The target was uridine kinase from Propionibacteriales.

Target sequence: MTRIVLLAGPSGSGKSRLAHAADALVVRLDDFYRDADAPDLPRTPHGFIDWDDVRTWDADGAVAALAHLVSEGFCELPVYSIAESKRLGWHRLDLGEHHVIVAEGIFAIQLMAIARDHGLAVEGLYLHRPGALVAALRFRRDLAQKRKAVPVLIRRGLDLWRAQPSLERSAVAAGFELVTMRKGLRALTAS

Starting nanobody, numbered sequentially along the chain: EVQLVESGGGLVQPGGSLTLSCAASGFLFRRYTTAWYRQAPGKKRELVAGITKKGYEAYMDSVKGRFTISRDNAKNSVYLQMNSLRAEDTAVYYCATKESDDHRYEPELFPLWGQGTLVTVSS

Backbone model:
């Protein structure tokens, strides 16, 4: 029986490395963004498209692709261009010999409830690595006095660090299991 | 020495067919993701079709059903079969490769490119 595992976690937490180590079939949820010229996209107070809002993302398309992959053994996935903010085309993905699908992306947490509302059985893993982020921020703070480009990286790291407890609570409330790399690998490779 | 060389371009009438070839020296195509891109005058380079190391094919919407990408590991070559050609298909066609197999086709992700071959669709 093929498992669908939604994989969440902060950027740089090792999600791609975990999926590769488990030899899982990867579906990139971020490829399901709507086109920038789609109607009624949410906007920030500054007038830019709010790409962090789940309404910019085609959840129904993502669920349909995952369901089709499990039921028919293949699906078509978007070829999305970040530079054009547009779906250019499609690529085929075959299930092959895989029995675990890892669907990962910024909206993995929100997809849990949506997938279950469509009757799709999914599991959730949240990759947790707080110590590495803290160590990286301290190291970069020691260097910040000498490089002006470094303040942008420090601010992004601080923003991610400040948001992590809220994201973890959201993931647990949605039914995700908190895992380390080792625990996540065991969960993905368990029969 | 690592090189990509495209061939097979030329002048063809609307509705016609053409096969482009991409030959590699210094590496094996089966170990790389390969894609065809095209660039019309005054336009940005755009994806046409791609094939991953594992053989998964990708096509942009305007060519799906008309163009077929393929790889022949024995000849160490990648092909683009172009059928039902239209004037809008006129462009220089480039072959490109990258090591990753992540199904992403932004041109900036491809470190190695061929010189291009011109396809002109005109009556």
């Amino acid at each position: 029986m093929t498992r669908i595992v939604l994989l969440a976690g902060p950027s740089g937490s090792g999600k791609s490395r975990l999926a590769h180590a488990a030899d899982a079939l990867v579906v990139r949820l971020d490829d399901f963004y709507r086109d920038a010229d789609a109607p009624d996209l949410p906007r920030t107070p500054h007038g830019f498209i709010d790409w962090d809002d789940v309404r910019t993302w085609d959840a129904d398309g993502a669920v349909a692709a995952l369901a089709h992959l499990v039921s028919e053994g293949f699906c078509e996935l978007p070829v999305y261009s970040i530079a054009e903010s547009k779906r250019l085309g499609w690529h085929r993905l075959d299930l092959g010999e895989h029995h675990v699908i890892v669907a990962e992306g910024i909206f993995a947490i929100q997809l849990m409830a949506i997938a279950r509302d469509h009757g799709l059985a999914v599991e959730g893993l949240y990759l947790h690595r707080p110590g590495a982020l803290v160590a990286a921020l301290r190291f970069r703070r020691d260097l910040a006095q000498k490089r002006k480009a470094v303040p942008v990286l420090i601010r992004r790291g601080l923003d991610l660090w400040r948001a992590q407890p809220s994201l973890e609570r959201s993931a647990v409330a949605a039914g995700f299991e908190l895992v380390t790399m080792r625990k996540g690998l065991r969960a993905l490779t368990a029969s | 020495e690592v090189q990509l060389v495209e061939s097979g371009g030329g002048l063809v009438q609307p509705g016609g067919s053409l096969t482009l070839s991409c030959a590699a020296s210094g590496f094996l195509f089966r170990r790389y993701t390969t894609a065809w891109y095209r660039q019309a005058p005054g336009k940005k380079r755009e994806l046409v079709a791609g094939i991953t190391k594992k053989g998964y094919e990708a096509y942009m919407d305007s060519v799906k059903g008309r163009f077929t990408i393929s790889r022949d590991n024995a000849k160490n070559s990648v092909y683009l079969q172009m059928n039902s050609l239209r004037a809008e298909d006129t462009a220089v066609y480039y072959c490109a490769t990258k090591e990753s197999d992540d199904h992403r086709y932004e041109p900036e992700l491809f470190p190695l490119w061929g010189q291009g071959t011109l396809v002109t669709v005109s009556s």

All structures and binding effects described here were computed, not measured.

The first step was Y105->M in the binder's CDR3, where the tyrosine had rested against target V79. Predicted recognition of the target was far poorer than in the parent, the best design so far. The variant could not be placed reliably, suggesting that a flexible methionine could not replace the broad aromatic ring against valine.

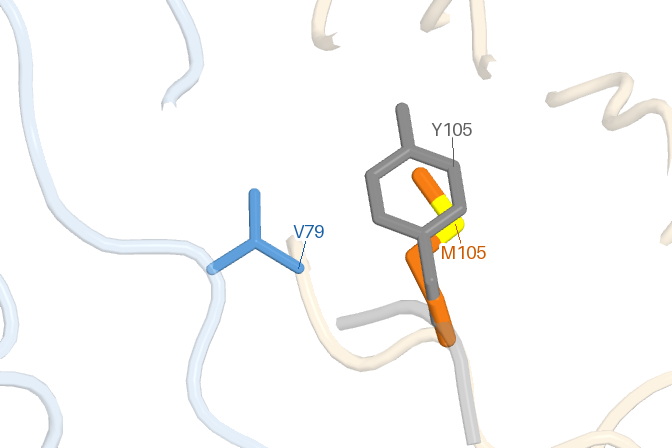
Y105->M overlaid on the parent's pose near target V79, with the old side chain gray, the new one orange and the target blue. Dashes in these pictures mark polar contacts in a single prediction; the description keeps to bonds found in a majority of the models.

The next step combined Y56->Q + E106->Q. In CDR2, Y56 had packed against target L93 and D94 and hydrogen-bonded to the D94 backbone, while E106 in CDR3 had grazed target Y80, S81 and I82. Modelled binding was much weaker, and no dependable pose emerged. The loss of the ring, the charge or both could have been responsible.

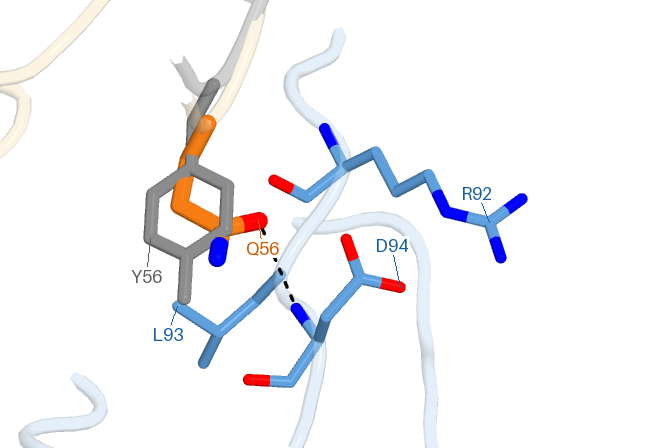
Y56->Q beside target R92, L93 and D94.

A58->D + H103->Q changed a CDR2 and a CDR3 residue that both lay against target H91, with binder H103 also hydrogen-bonding to it. The target was expected to be held far more weakly. The binder's placement became uncertain, perhaps because the packing around H91 was disturbed, but neither substitution could be singled out.

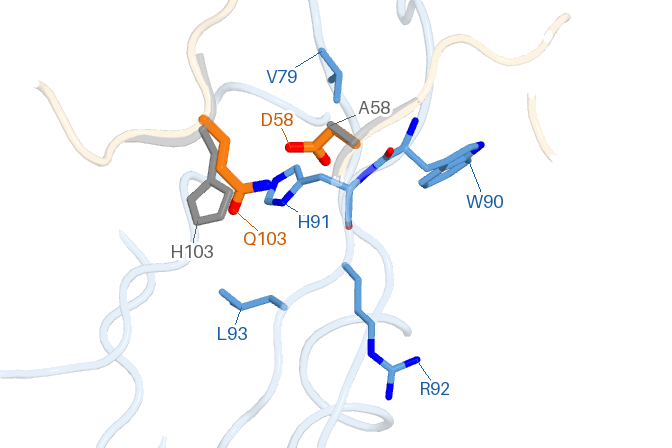
A58->D + H103->Q overlaid on the parent's pose around target W90, H91 and R92.

H103->L replaced only the histidine that packed against and hydrogen-bonded to target H91. Placed in the parent, it left computed binding about where it was, and it was not adopted. Leucine kept the packing without the hydrogen bond, so filling this space probably mattered more than the polar contact.

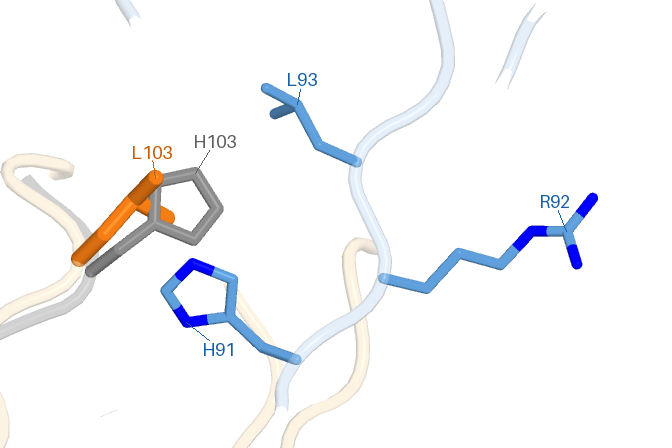
H103->L beside target H91, R92 and L93.

R104->T + Y105->D altered neighbouring CDR3 residues: the arginine had brushed target R28 and I82, and the tyrosine had covered target V79. The variant was predicted to associate far less readily than the parent. It had no trustworthy pose, plausibly because a carboxylate made a poor partner for the nonpolar valine, although this step did not separate the substitutions.

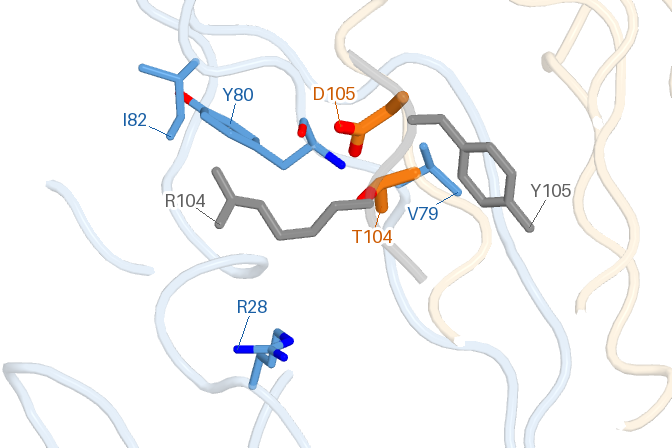
R104->T + Y105->D overlaid on the parent's pose near target R28, V79 and I82.

D102->T replaced a CDR3 aspartate in marginal contact with target R28. Computed recognition was far poorer than in the parent. Threonine made no lasting contact with the target. So faint a lost contact hardly explained the drop; the aspartate may have offered longer-range attraction to R28 or helped shape the loop.

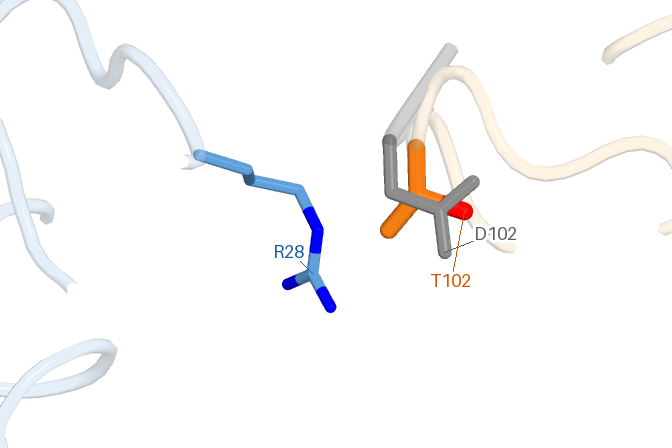
D102->T beside target R28.

R104->T was then tried alone, replacing the arginine that skimmed target R28 and I82. Predicted binding was stronger, and this variant became the parent. T104 hydrogen-bonded to target R28, and binder E106 gained packing and a hydrogen bond with target S81. In CDR2, Y56 lost its packing with target L93 and its bond to the D94 backbone, and E57 lost its backbone bond with target R92. A small, neutral hydroxyl side chain probably suited R28 better than another positive charge. The result also implicated Y105->D in the earlier paired loss.

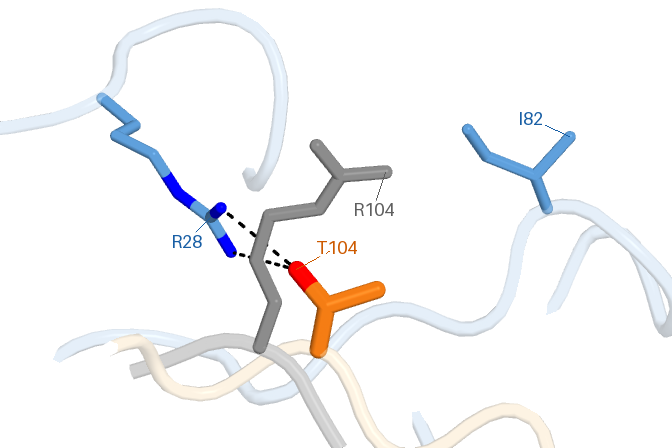
R104->T beside target R28 and I82.

D102->Q put a longer, neutral amide in place of the aspartate at the edge of target R28. The target was expected to be held more weakly, so the parent stayed. Glutamine still only grazed R28. The CDR2 contacts lost in the previous step returned, but binder T104 lost its bond to R28 and Y105 left target V79. This suggested that the aspartate helped to seat CDR3.

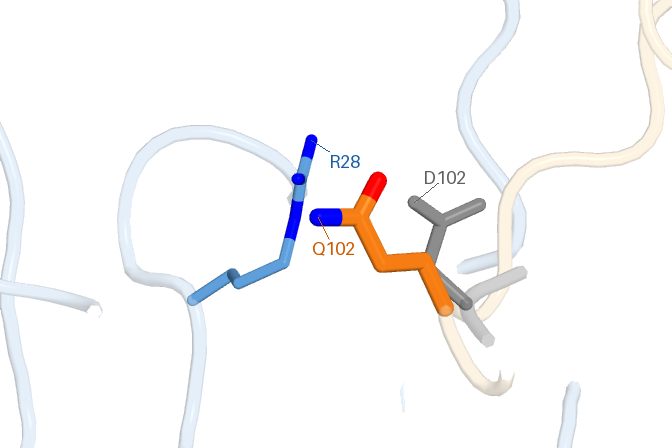
D102->Q beside target R28.

Y56->S shortened a CDR2 residue that by now made only light contact with target R92. It shifted modelled binding favorably and was carried forward with T104. Serine hydrogen-bonded to the R92 backbone, probably because its short side chain put a hydroxyl where the bulky tyrosine could not.

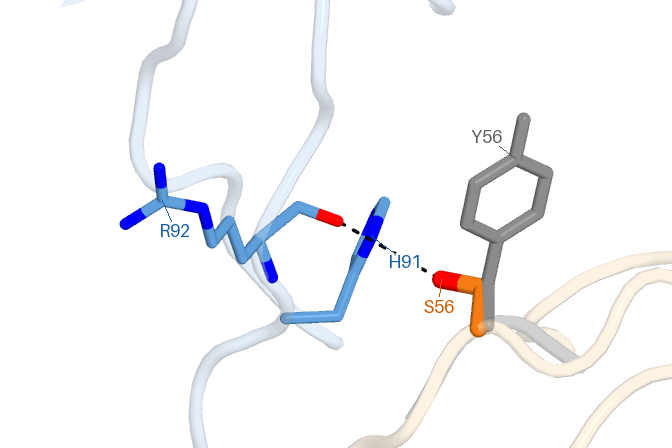
Y56->S beside target H91 and R92.

S56->D + T104->D exchanged hydroxyls for carboxylates where the binder had hydrogen-bonded to the target's R92 backbone and to R28, respectively. The variant was predicted to associate less readily and was dropped. D104 packed against R28 and formed a salt bridge with it, but D56 only brushed target R92 and L93. Binder E57 regained its backbone bond with R92, while framework L47 lost its packing with target L88. The missing serine bond may have outweighed the salt bridge, though neither substitution was tested alone.

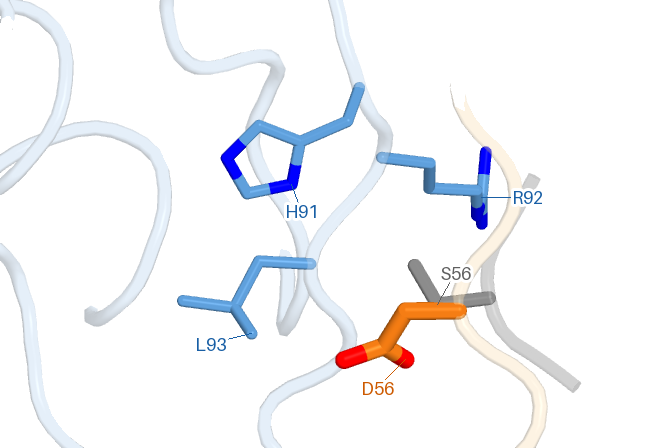
S56->D beside target H91, R92 and L93.

E57->T + Y105->L changed a CDR2 glutamate lying loosely along target W90, H91 and R92, together with the tyrosine on target V79. Predicted recognition was far poorer than in the parent, with no reliable pose. An effect of T57 could not be excluded, but the result matched the other replacements of Y105 and hinted that hydrophobicity alone was not enough there.

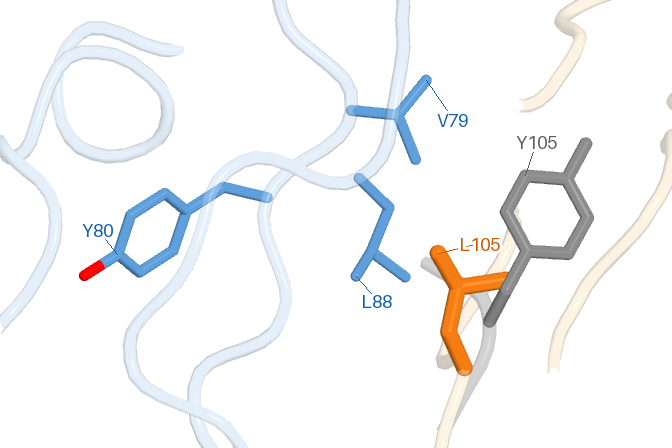
Y105->L overlaid on the parent's pose near target V79, Y80 and L88.

D102->Q was repeated in the parent carrying S56, where the aspartate still just reached target R28. Computed binding was weaker. Glutamine found no steady partner, binder T104 again lost its bond to R28, and binder L47 came away from target L88. An indirect role for D102, through charge or loop shape, fitted both the threonine and glutamine results.

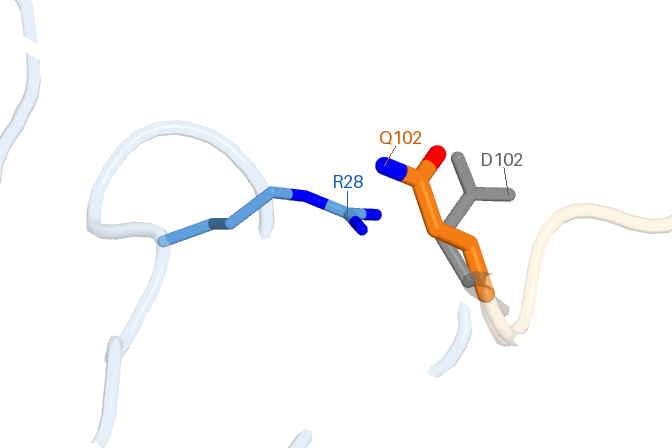
D102->Q with target R28.

Y59->D + E106->F came next. Y59 in CDR2 had paired backbone to backbone with target W90, while binder E106 had packed against target S81 and hydrogen-bonded to it and to the I82 and A83 backbone. The target was expected to be held far more weakly. D59 kept the backbone bond, but F106 merely rested on A83. In the framework, L47 lost its packing with target L88, and K64 its salt bridge with target E76. Phenylalanine could not supply the glutamate's hydrogen bonds, and aspartate may have repelled E76; either could have caused the drop.

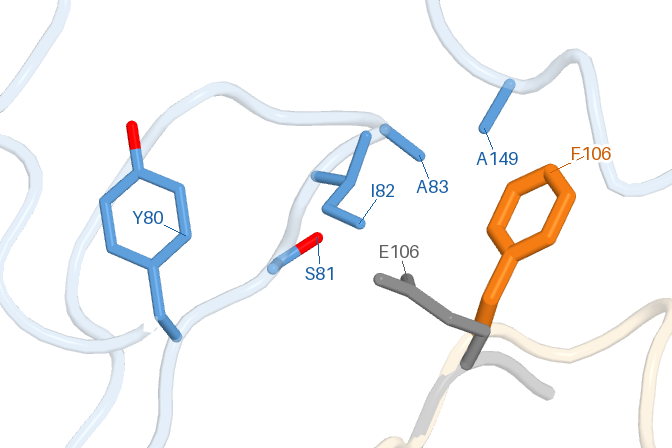
E106->F beside target S81, I82 and A83.

E57->W + Y59->R replaced the CDR2 glutamate that skirted target W90, H91 and R92 and the tyrosine whose backbone bonded to W90. The pair shifted predicted binding favorably and gave the new parent. R59 kept the backbone bond, packed against W90 and formed a salt bridge with target E76, while W57 remained in only light contact. Binder K64 lost its bridge to E76, and L47 its packing with target L88. Arginine's long stem and positive tip seemed to suit the neighbouring ring and acid, but its contribution was not isolated from that of W57.

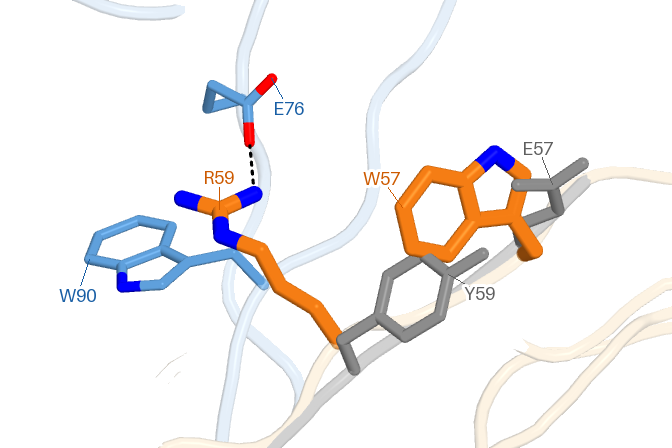
E57->W + Y59->R beside target E76 and W90.

D102->Q + H103->L replaced the CDR3 aspartate that grazed target R28 and the histidine that packed against and hydrogen-bonded to target H91. The variant was predicted to associate far less readily than the parent. Q102 packed against R28, and L103 against target H91 and L93. Binder W57 gained a backbone bond with target R92, and A58 settled on H91. However, binder T104 and E106 lost their hydrogen bonds to target R28 and S81, and Y105 left target V79. The added contacts apparently could not compensate for unseating the rest of CDR3.

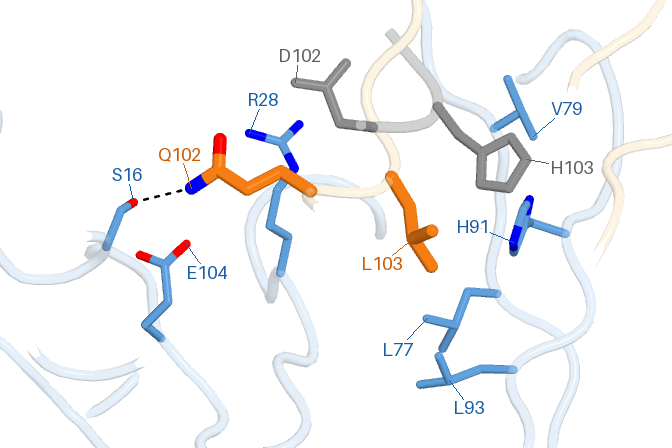
D102->Q + H103->L near target R28, V79, H91 and L93.

The best design overall carried Y56->S + E57->W + Y59->R + R104->T. It was predicted to bind far better than the starting nanobody, with a confidently modelled interface.

Final sequence: EVQLVESGGGLVQPGGSLTLSCAASGFLFRRYTTAWYRQAPGKKRELVAGITKKGSWARMDSVKGRFTISRDNAKNSVYLQMNSLRAEDTAVYYCATKESDDHTYEPELFPLWGQGTLVTVSS

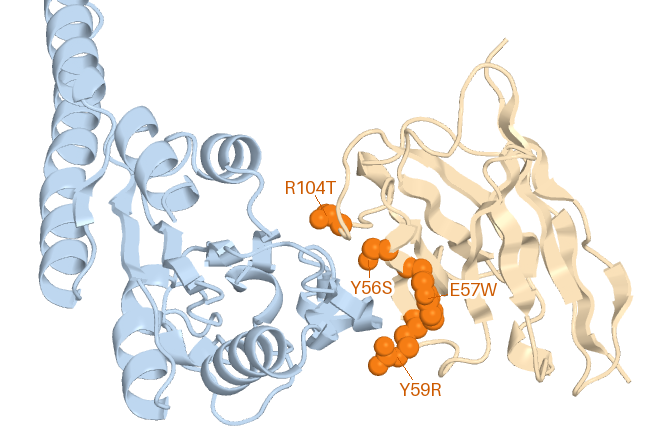
The final complex, with the target pale blue, the binder pale orange and side chains that differ from the start shown as orange spheres.

The predictions favored a binder that paired its backbone with the target strand at L88 and W90, through binder D61 and R59. Side chains reinforced this pairing: M60 and D61 packed against target L88, acidic D61 met target R87, and long, basic R59 reached target E76 and W90. R59 was favored together with W57, whose own role remained unclear. Binder position 56 suited a small hydroxyl directed at the target's R92 backbone.

In CDR3, the predictions favored aspartate at 102, a small hydrogen-bonding threonine at 104 for target R28, tyrosine at 105 on target V79, and glutamate at 106 for target S81 and the I82 and A83 backbone. Position 103 accepted histidine or, as a lone substitution, leucine against target H91. The predictions went against every variant that replaced D102, Y105 or E106, although E106 was never changed alone. They also disfavored paired aspartates at 56 and 104, and contacts gained elsewhere at the expense of CDR3's hold on target R28, V79 and S81.